# Changing a nanobody against an AraC-type arabinose-binding/dimerisation domain protein from Burkholderiales

Target sequence, possibly one domain of the protein: MALPHAQPLDIINVGPLGPDLARAVSTSLIKTDRLQLLHLVLPAHHDQPPHHVDEECTIQCLEGDVEVVWPGGTRRLRPGQLLLLPGKQKHSLRARSTCAVLVTLVLHNGDAGHGGGAGARTLQGDQN

Starting nanobody: QVQLQESGGGLVQAGGSLRLSCAASGRTLSTYSVGWFRQAPGKEREFVAAISWYLGITYDADSVKGRFAISRDNAKNTVYLQMNSLKPEDTAVYYCAATDRLDKIIKPEDYDYWGQGTQVTVSS

The two are predicted to dock like this:
Amino acid sequence: MALPHAQPLDIINVGPLGPDLARAVSTSLIKTDRLQLLHLVLPAHHDQPPHHVDEECTIQCLEGDVEVVWPGGTRRLRPGQLLLLPGKQKHSLRARSTCAVLVTLVLHNGDAGHGGGAGARTLQGDQN
Amino acid sequence: QVQLQESGGGLVQAGGSLRLSCAASGRTLSTYSVGWFRQAPGKEREFVAAISWYLGITYDADSVKGRFAISRDNAKNTVYLQMNSLKPEDTAVYYCAATDRLDKIIKPEDYDYWGQGTQVTVSS
């Protein structure tokens, strides 16, 4: 069962989980029409296939040690550091130690072009 | 609330293929993790395959590994289950399901939204 999303004006604690880190579940904390925040818990030496998202996102290390890997290089993030990925940037996350990562994602509707203002090349499924 | 509808089920000979679709109405499926489950009469609902949102990791049950493949088409707001080399043991009602979780998504209890199911029958 997924955890409920925070309501507007709720305080969400994203501080270090400490001893609880290893048993935490990666989940969505906030999801609105425009924005989603993911709290990821990646076990040590986690590696994933490269992927991308259509819109810009930030990757922030909250705890532990994570690398962001893309075809042109690697960036290591320590707690308190974040970086911006442009839309469609192919990347993967590599956990050097068990880590917690906050991902902030821009969301869009798959109806790009119907309302005239979309502009971005991001695609989501048709929700209307 | 997201509403899910499966399609693509039917009758197929052993060794054949089917592709199931899971479509969402009114809401995008592209920001959910999606799983496929199946249930034969008199048996418990069984995990088949899942794809994690953002992480892009896929999960397969051992019984279908190498034969079934889950995929996602965000432009069509649809998740697919490609089923190859079908066996009579694959006969079941297949359900798609969605969750906001990104890992530990192989149990029915991990999912909040469920489709109505589509029957797959594999004849010998």

The site was a stretch of target β-strands and their neighbouring loops. From the binder's CDR2, W53 and Y54 lay against a largely hydrophobic patch that included target L38, L40, V103 and L105. CDR3 ran along target S26 to S28, while binder T31 and D100 both engaged target K31.

Residues are numbered sequentially along each chain, not by an antibody scheme. All structures and binding effects described here were computed, not measured.

## I57F

Changing CDR2 residue I57 to phenylalanine left the design level with the start in silico. Isoleucine had only grazed target H46, whereas the ring lay along the target loop from H46 to P49. The broader contact brought no clear predicted benefit, so I57 stayed.

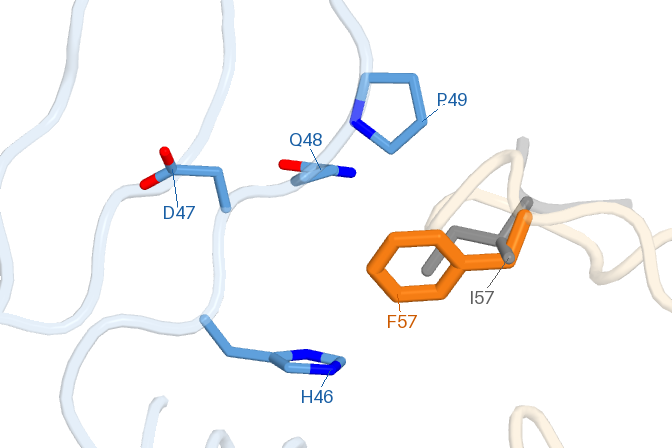
I57F beside target H46, D47, Q48 and P49, with the old side chain gray, the new one orange and target residues blue. The close-ups each come from a single predicted structure, whose polar contacts are dashed; some don't hold up in repeat predictions, and the text doesn't count them.

## S30R/D100G

S30R/D100G underperformed the start by a wide margin in silico, and the binder could not be placed reliably. S30 in CDR1 had made no lasting contact. D100 in CDR3 had formed a salt bridge with target K31, paired backbones with S28 and rested on H5. Losing that charge and loosening the loop is a plausible cause, though the arginine may have contributed.

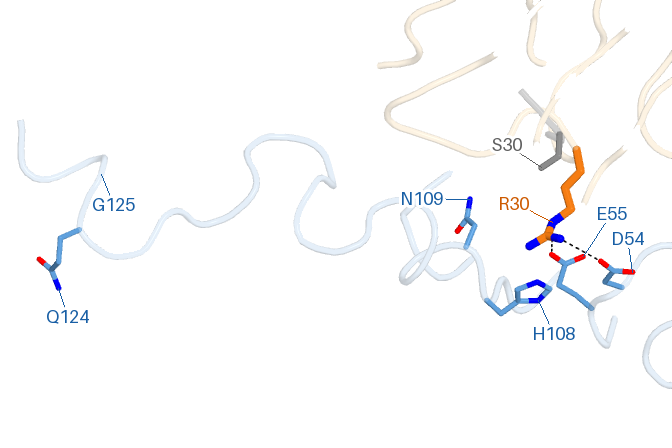
S30R with target D54, E55, H108 and N109.

## R101M/L102I

The CDR3 pair R101M/L102I underperformed the start in silico. Methionine kept the arginine's contact with target A2 but lost V25. Isoleucine still touched target S26, T27 and L38, but lacked leucine's packing against L40 and its backbone hydrogen bond to S26. The binder shifted, and its D100 lost the backbone pairing with target S28, suggesting a poorer fit along this strand.

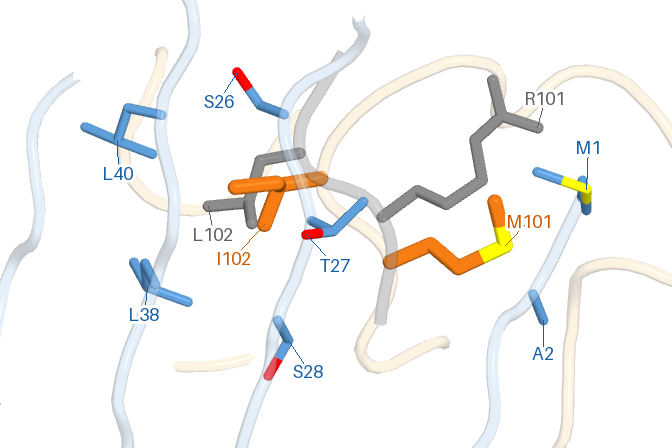
R101M/L102I with target A2, S26, T27, L38 and L40.

## G26L/Y54H

With G26L/Y54H, the design underperformed badly in silico, and no dependable binding mode emerged. G26 in CDR1 had no stable contact. Y54 in CDR2 had nestled among target L38, L40, H51, V53, L93 and V103 while hydrogen bonding to H91. The smaller, more polar histidine probably suited that pocket poorly, although the two changes were not separated.

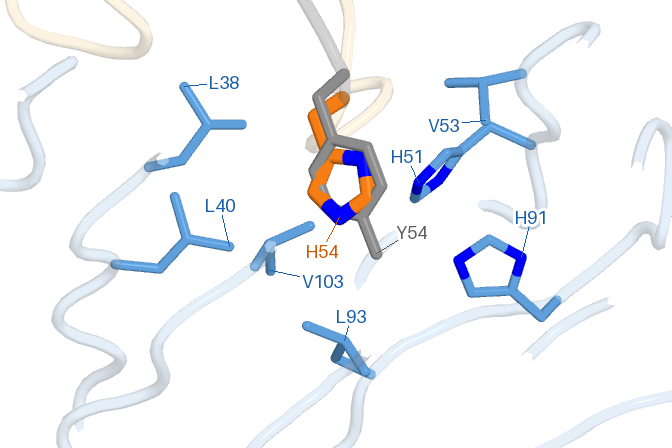
Y54H among target L38, L40, H51, V53, H91, L93 and V103.

## Y54I

Y54I alone also underperformed the start heavily in silico, again without a convincing placement. Isoleucine is hydrophobic, but it has neither a flat ring nor a hydroxyl to offer target H91. The pocket apparently needed more than a greasy side chain.

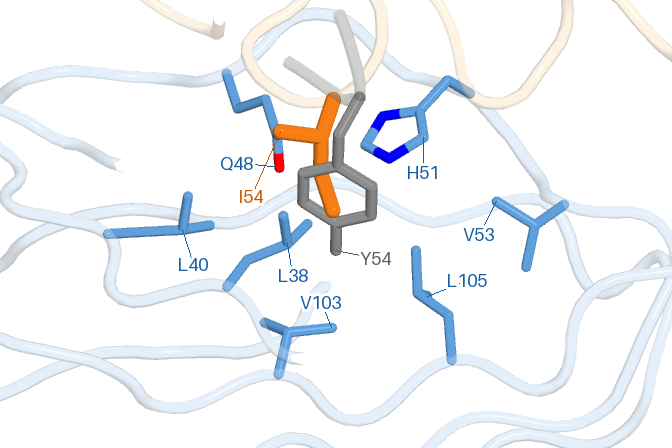
Y54I among target L38, L40, H51, V53 and V103.

## L102I/K104Y

In silico, L102I/K104Y underperformed the start. At binder position 104, tyrosine traded a hydrogen bond to the target A24 backbone for packing against M1, A2, L3 and V25. The binder moved, and I102 again lacked the backbone bond to target S26 and the contact with L40. A β-branched side chain may sit awkwardly here, but its effect was not isolated.

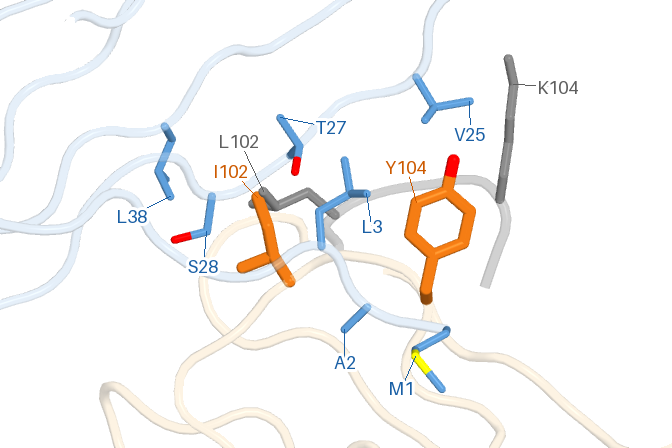
L102I/K104Y with target M1, A2, L3, V25, T27, S28 and L38.

## S30N/I57W

S30N/I57W outperformed the start in silico and became the best design so far. Binder N30 merely brushed target A112. With the binder slightly repositioned, W57 packed against target L42, P43 and H46 and hydrogen bonded to the D47 backbone. Tryptophan offers a broad ring and an NH donor, a combination that both isoleucine and phenylalanine lack. That made it the likelier contributor, and both changes were carried forward.

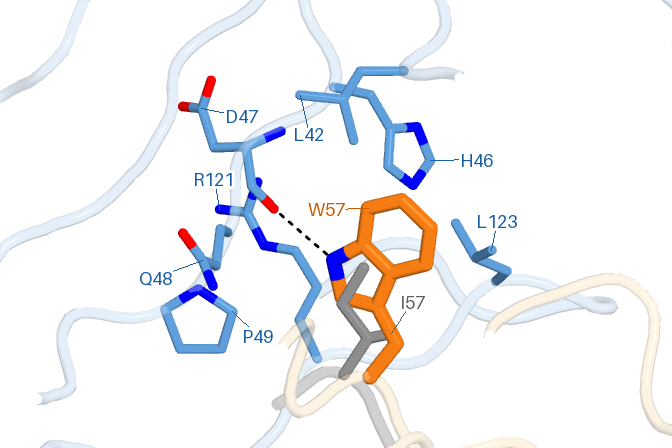
I57W beside target L42, H46, D47, Q48 and P49.

## W53G/Y54F

Adding W53G/Y54F gave a design that greatly underperformed the best so far in silico and had no trustworthy placement. Glycine removed the CDR2 side chain that had hydrogen bonded to target Q36 and covered V53 and L105. Phenylalanine kept the ring at binder position 54 but dropped the hydroxyl that had reached target H91. Either loss could have been responsible.

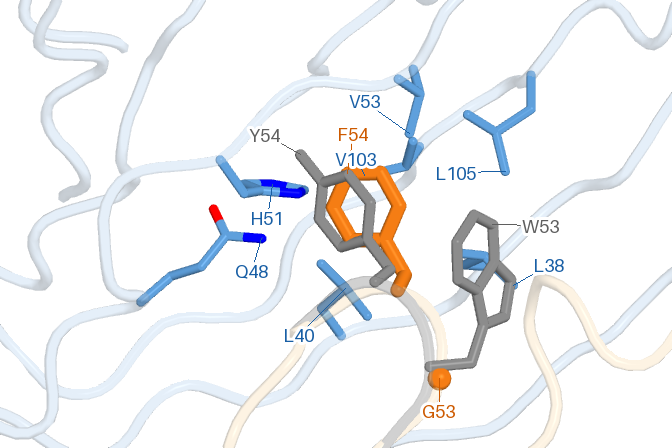
W53G/Y54F with target L38, L40, H51, V53, V103 and L105.

## D103E

The conservative CDR3 change D103E outperformed the best design so far in silico and was kept. Like aspartate, glutamate lay against target V25 and S26 and hydrogen bonded to the S26 side chain and backbone. Binder R101 gained a bond to the target M1 backbone, while binder L102 and K104 lost theirs to target S26 and A24. The extra methylene may have let the loop settle differently, but the contacts alone do not explain the gain.

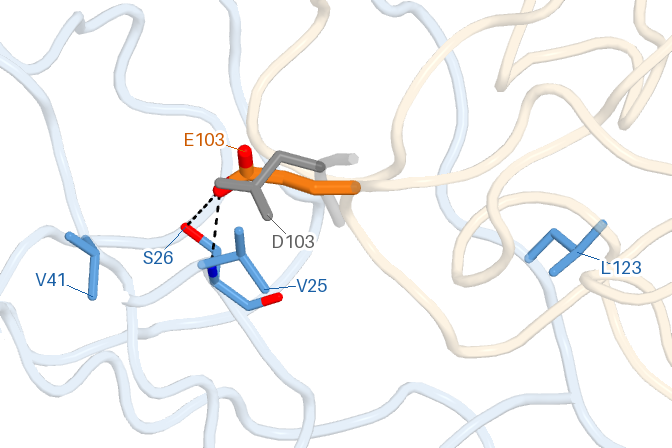
D103E with target V25, S26, V41 and L123.

## R101V

R101V performed on a par with S30N/I57W/D103E in silico and was not adopted. Valine still touched target A2 but gave up the hydrogen bond and packing with M1, so those contacts seemed to add little.

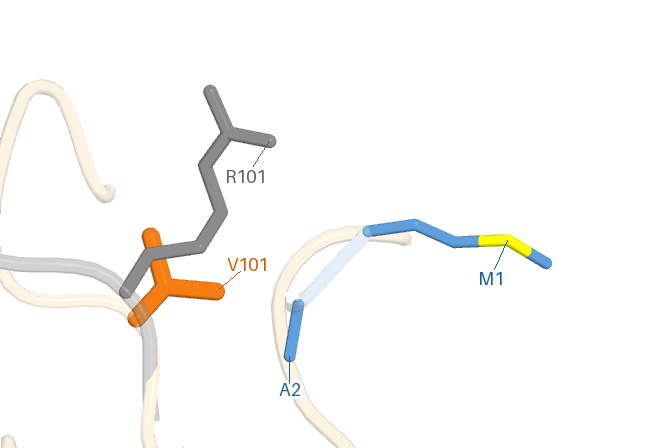
R101V beside target M1 and A2.

## W57I

The reversion W57I underperformed the best design so far in silico. The binder shifted, and isoleucine only skimmed target H46, losing L42, P43 and the bond to D47. Because binder N30 and E103 remained, this design isolated a predicted benefit from the tryptophan.

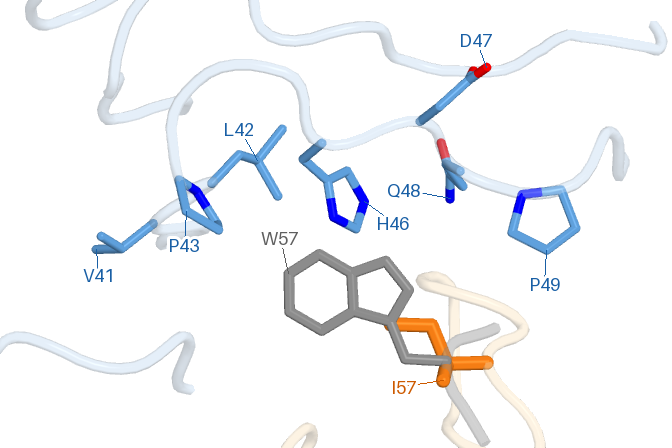
W57I with target L42, P43, H46 and D47.

## L55H/L102I

L55H/L102I underperformed sharply in silico. In CDR2, L55 had rested on target L40, whereas histidine hydrogen bonded to S26 and Q48. I102 kept leucine's packing partners. As the binder moved, its Y54 lost target L93 and a backbone bond to Q48, and its W57 lost target L42. A polar residue at position 55 may have unsettled these neighbours, though L102I could share the blame.

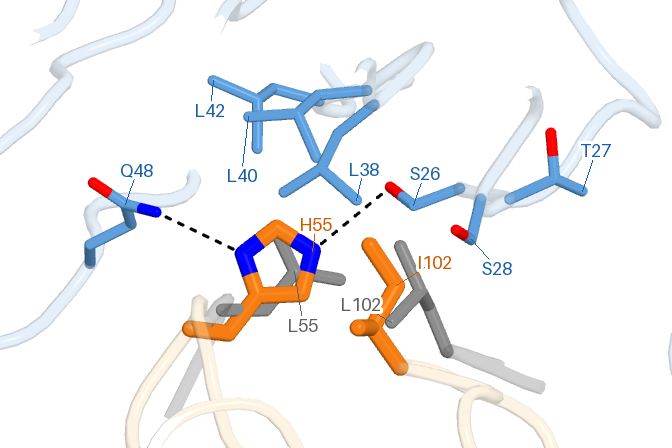
L55H/L102I with target S26, T27, L38, L40 and Q48.

## W57T/L102F

The W57T/L102F design underperformed the best so far by a long way in silico. Threonine made no lasting contact, while F102 spread onto target S28 and L40. In the altered placement, binder W53 lost its hydrogen bond to target Q36, and binder Y54 lost those to target Q48 and H91. The added CDR3 packing apparently could not offset the disruption in CDR2.

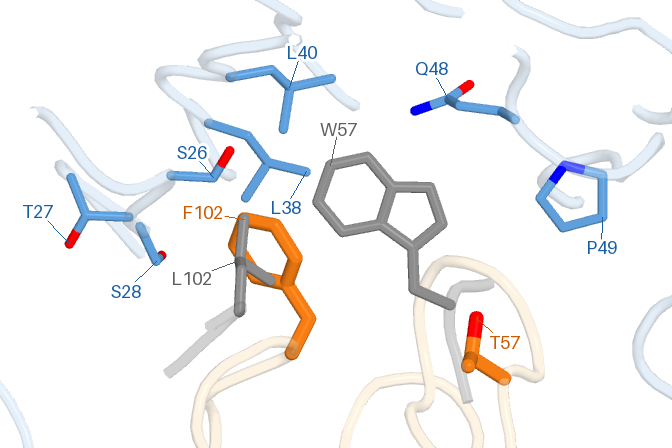
W57T/L102F with target S26, T27, S28, L38, L40, Q48 and P49.

## W57S/E103N

Combining W57S and E103N made the design underperform severely in silico. The binder shifted, and serine held none of tryptophan's contacts. Asparagine kept the bond to the target S26 backbone but lost the side-chain bond and the packing with V25 and S26. Weakening both loops together probably explained the size of the drop.

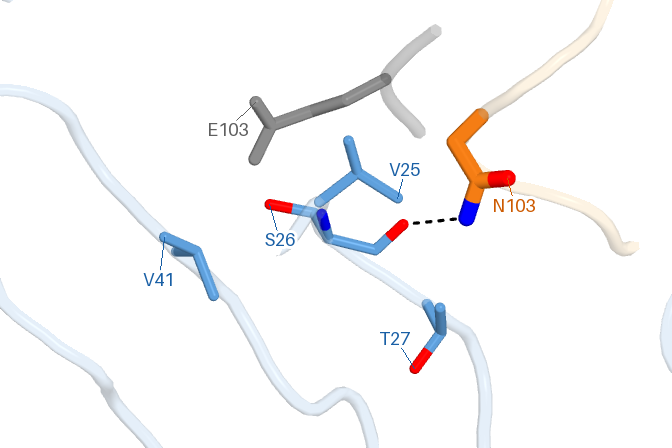
E103N with target V25, S26, T27 and V41.

## D112G

D112G made no appreciable difference in silico and was not kept. This CDR3 aspartate had been in marginal contact with target M1 and A2, and glycine had no steady partner, consistent with a peripheral position.

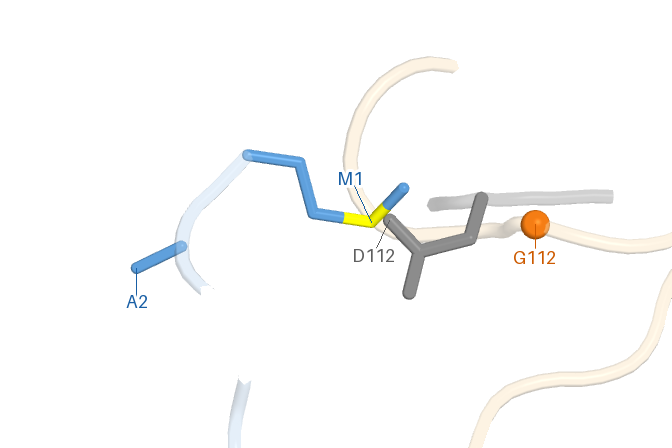
D112G with target M1 and A2.

## G26V/L55P

G26V/L55P strongly underperformed the best design so far in silico. Binder position 26 stayed out of the interface. Proline touched target L40 and Q48, but binder Y54 lost target L93 and its backbone bond to Q48, and binder W57 lost its bond to target D47. Proline's constrained backbone may have distorted CDR2, although an effect of valine on CDR1 cannot be excluded.

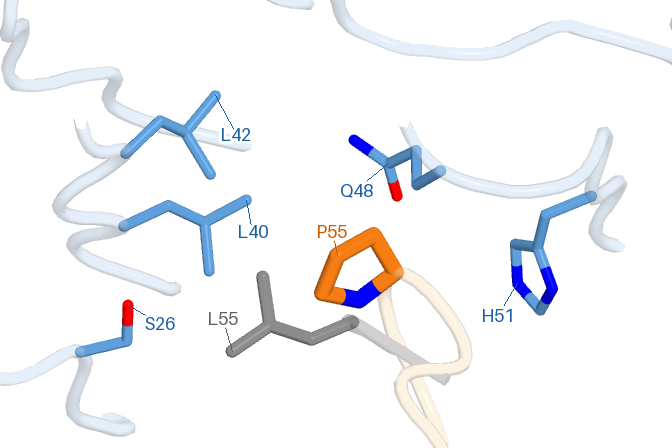
L55P with target S26, L40, L42, Q48 and H51.

## L55V

On its own, L55V underperformed in silico. Valine still met target L40, but binder W57 lost its packing against target H46. The shorter, β-branched side chain perhaps supported the loop less well than leucine.

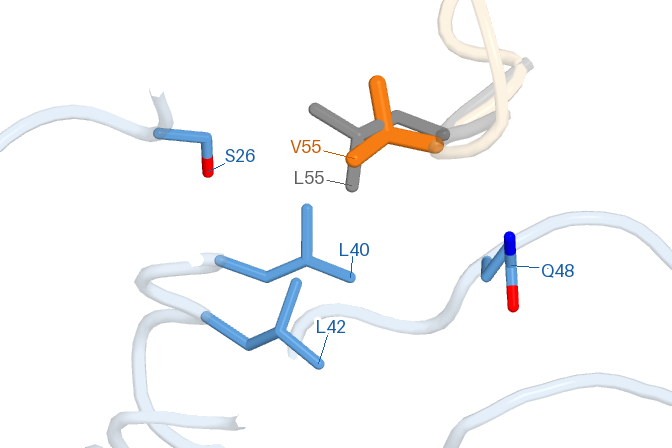
L55V with target S26, L40, L42 and Q48.

## The final design and what the target favors

The best design overall was S30N/I57W/D103E. It far outperformed the start in silico, and its interface was predicted with moderate confidence.

Final sequence: QVQLQESGGGLVQAGGSLRLSCAASGRTLNTYSVGWFRQAPGKEREFVAAISWYLGWTYDADSVKGRFAISRDNAKNTVYLQMNSLKPEDTAVYYCAATDRLEKIIKPEDYDYWGQGTQVTVSS

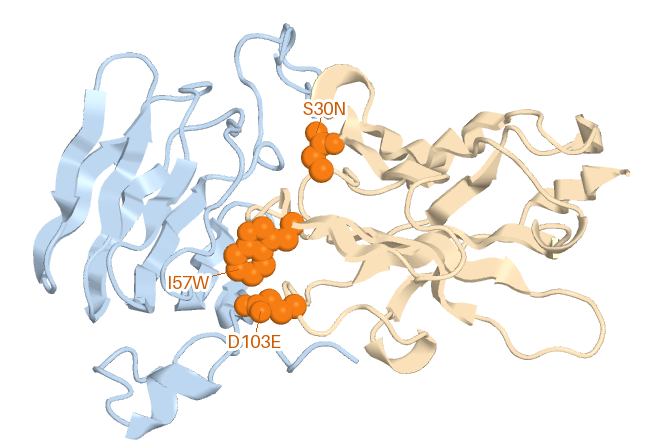
The final complex, with the target pale blue, the binder pale orange and the side chains changed by S30N/I57W/D103E as orange spheres.

The predictions favor an aromatic CDR2. Binder position 54 is best served by tyrosine, which fills the hydrophobic pocket and reaches target H91. Position 57 favors tryptophan, which covers target L42, P43 and H46 and bonds to the D47 backbone. Between them, leucine is preferred at 55. Binder W53 looks worth keeping, though it was never changed alone.

In CDR3, the predictions favor glutamate at 103 against target V25 and S26. With less certainty, since the evidence came from paired changes, they support aspartate at 100 opposite target K31 and leucine at 102. Binder positions 101 and 112 each tolerated a smaller residue.

The predictions argue against replacing binder Y54, putting small side chains at 57, or using polar, β-branched or proline residues at 55. New contacts elsewhere are not expected to help if they cost the CDR2 aromatics their packing and hydrogen bonds.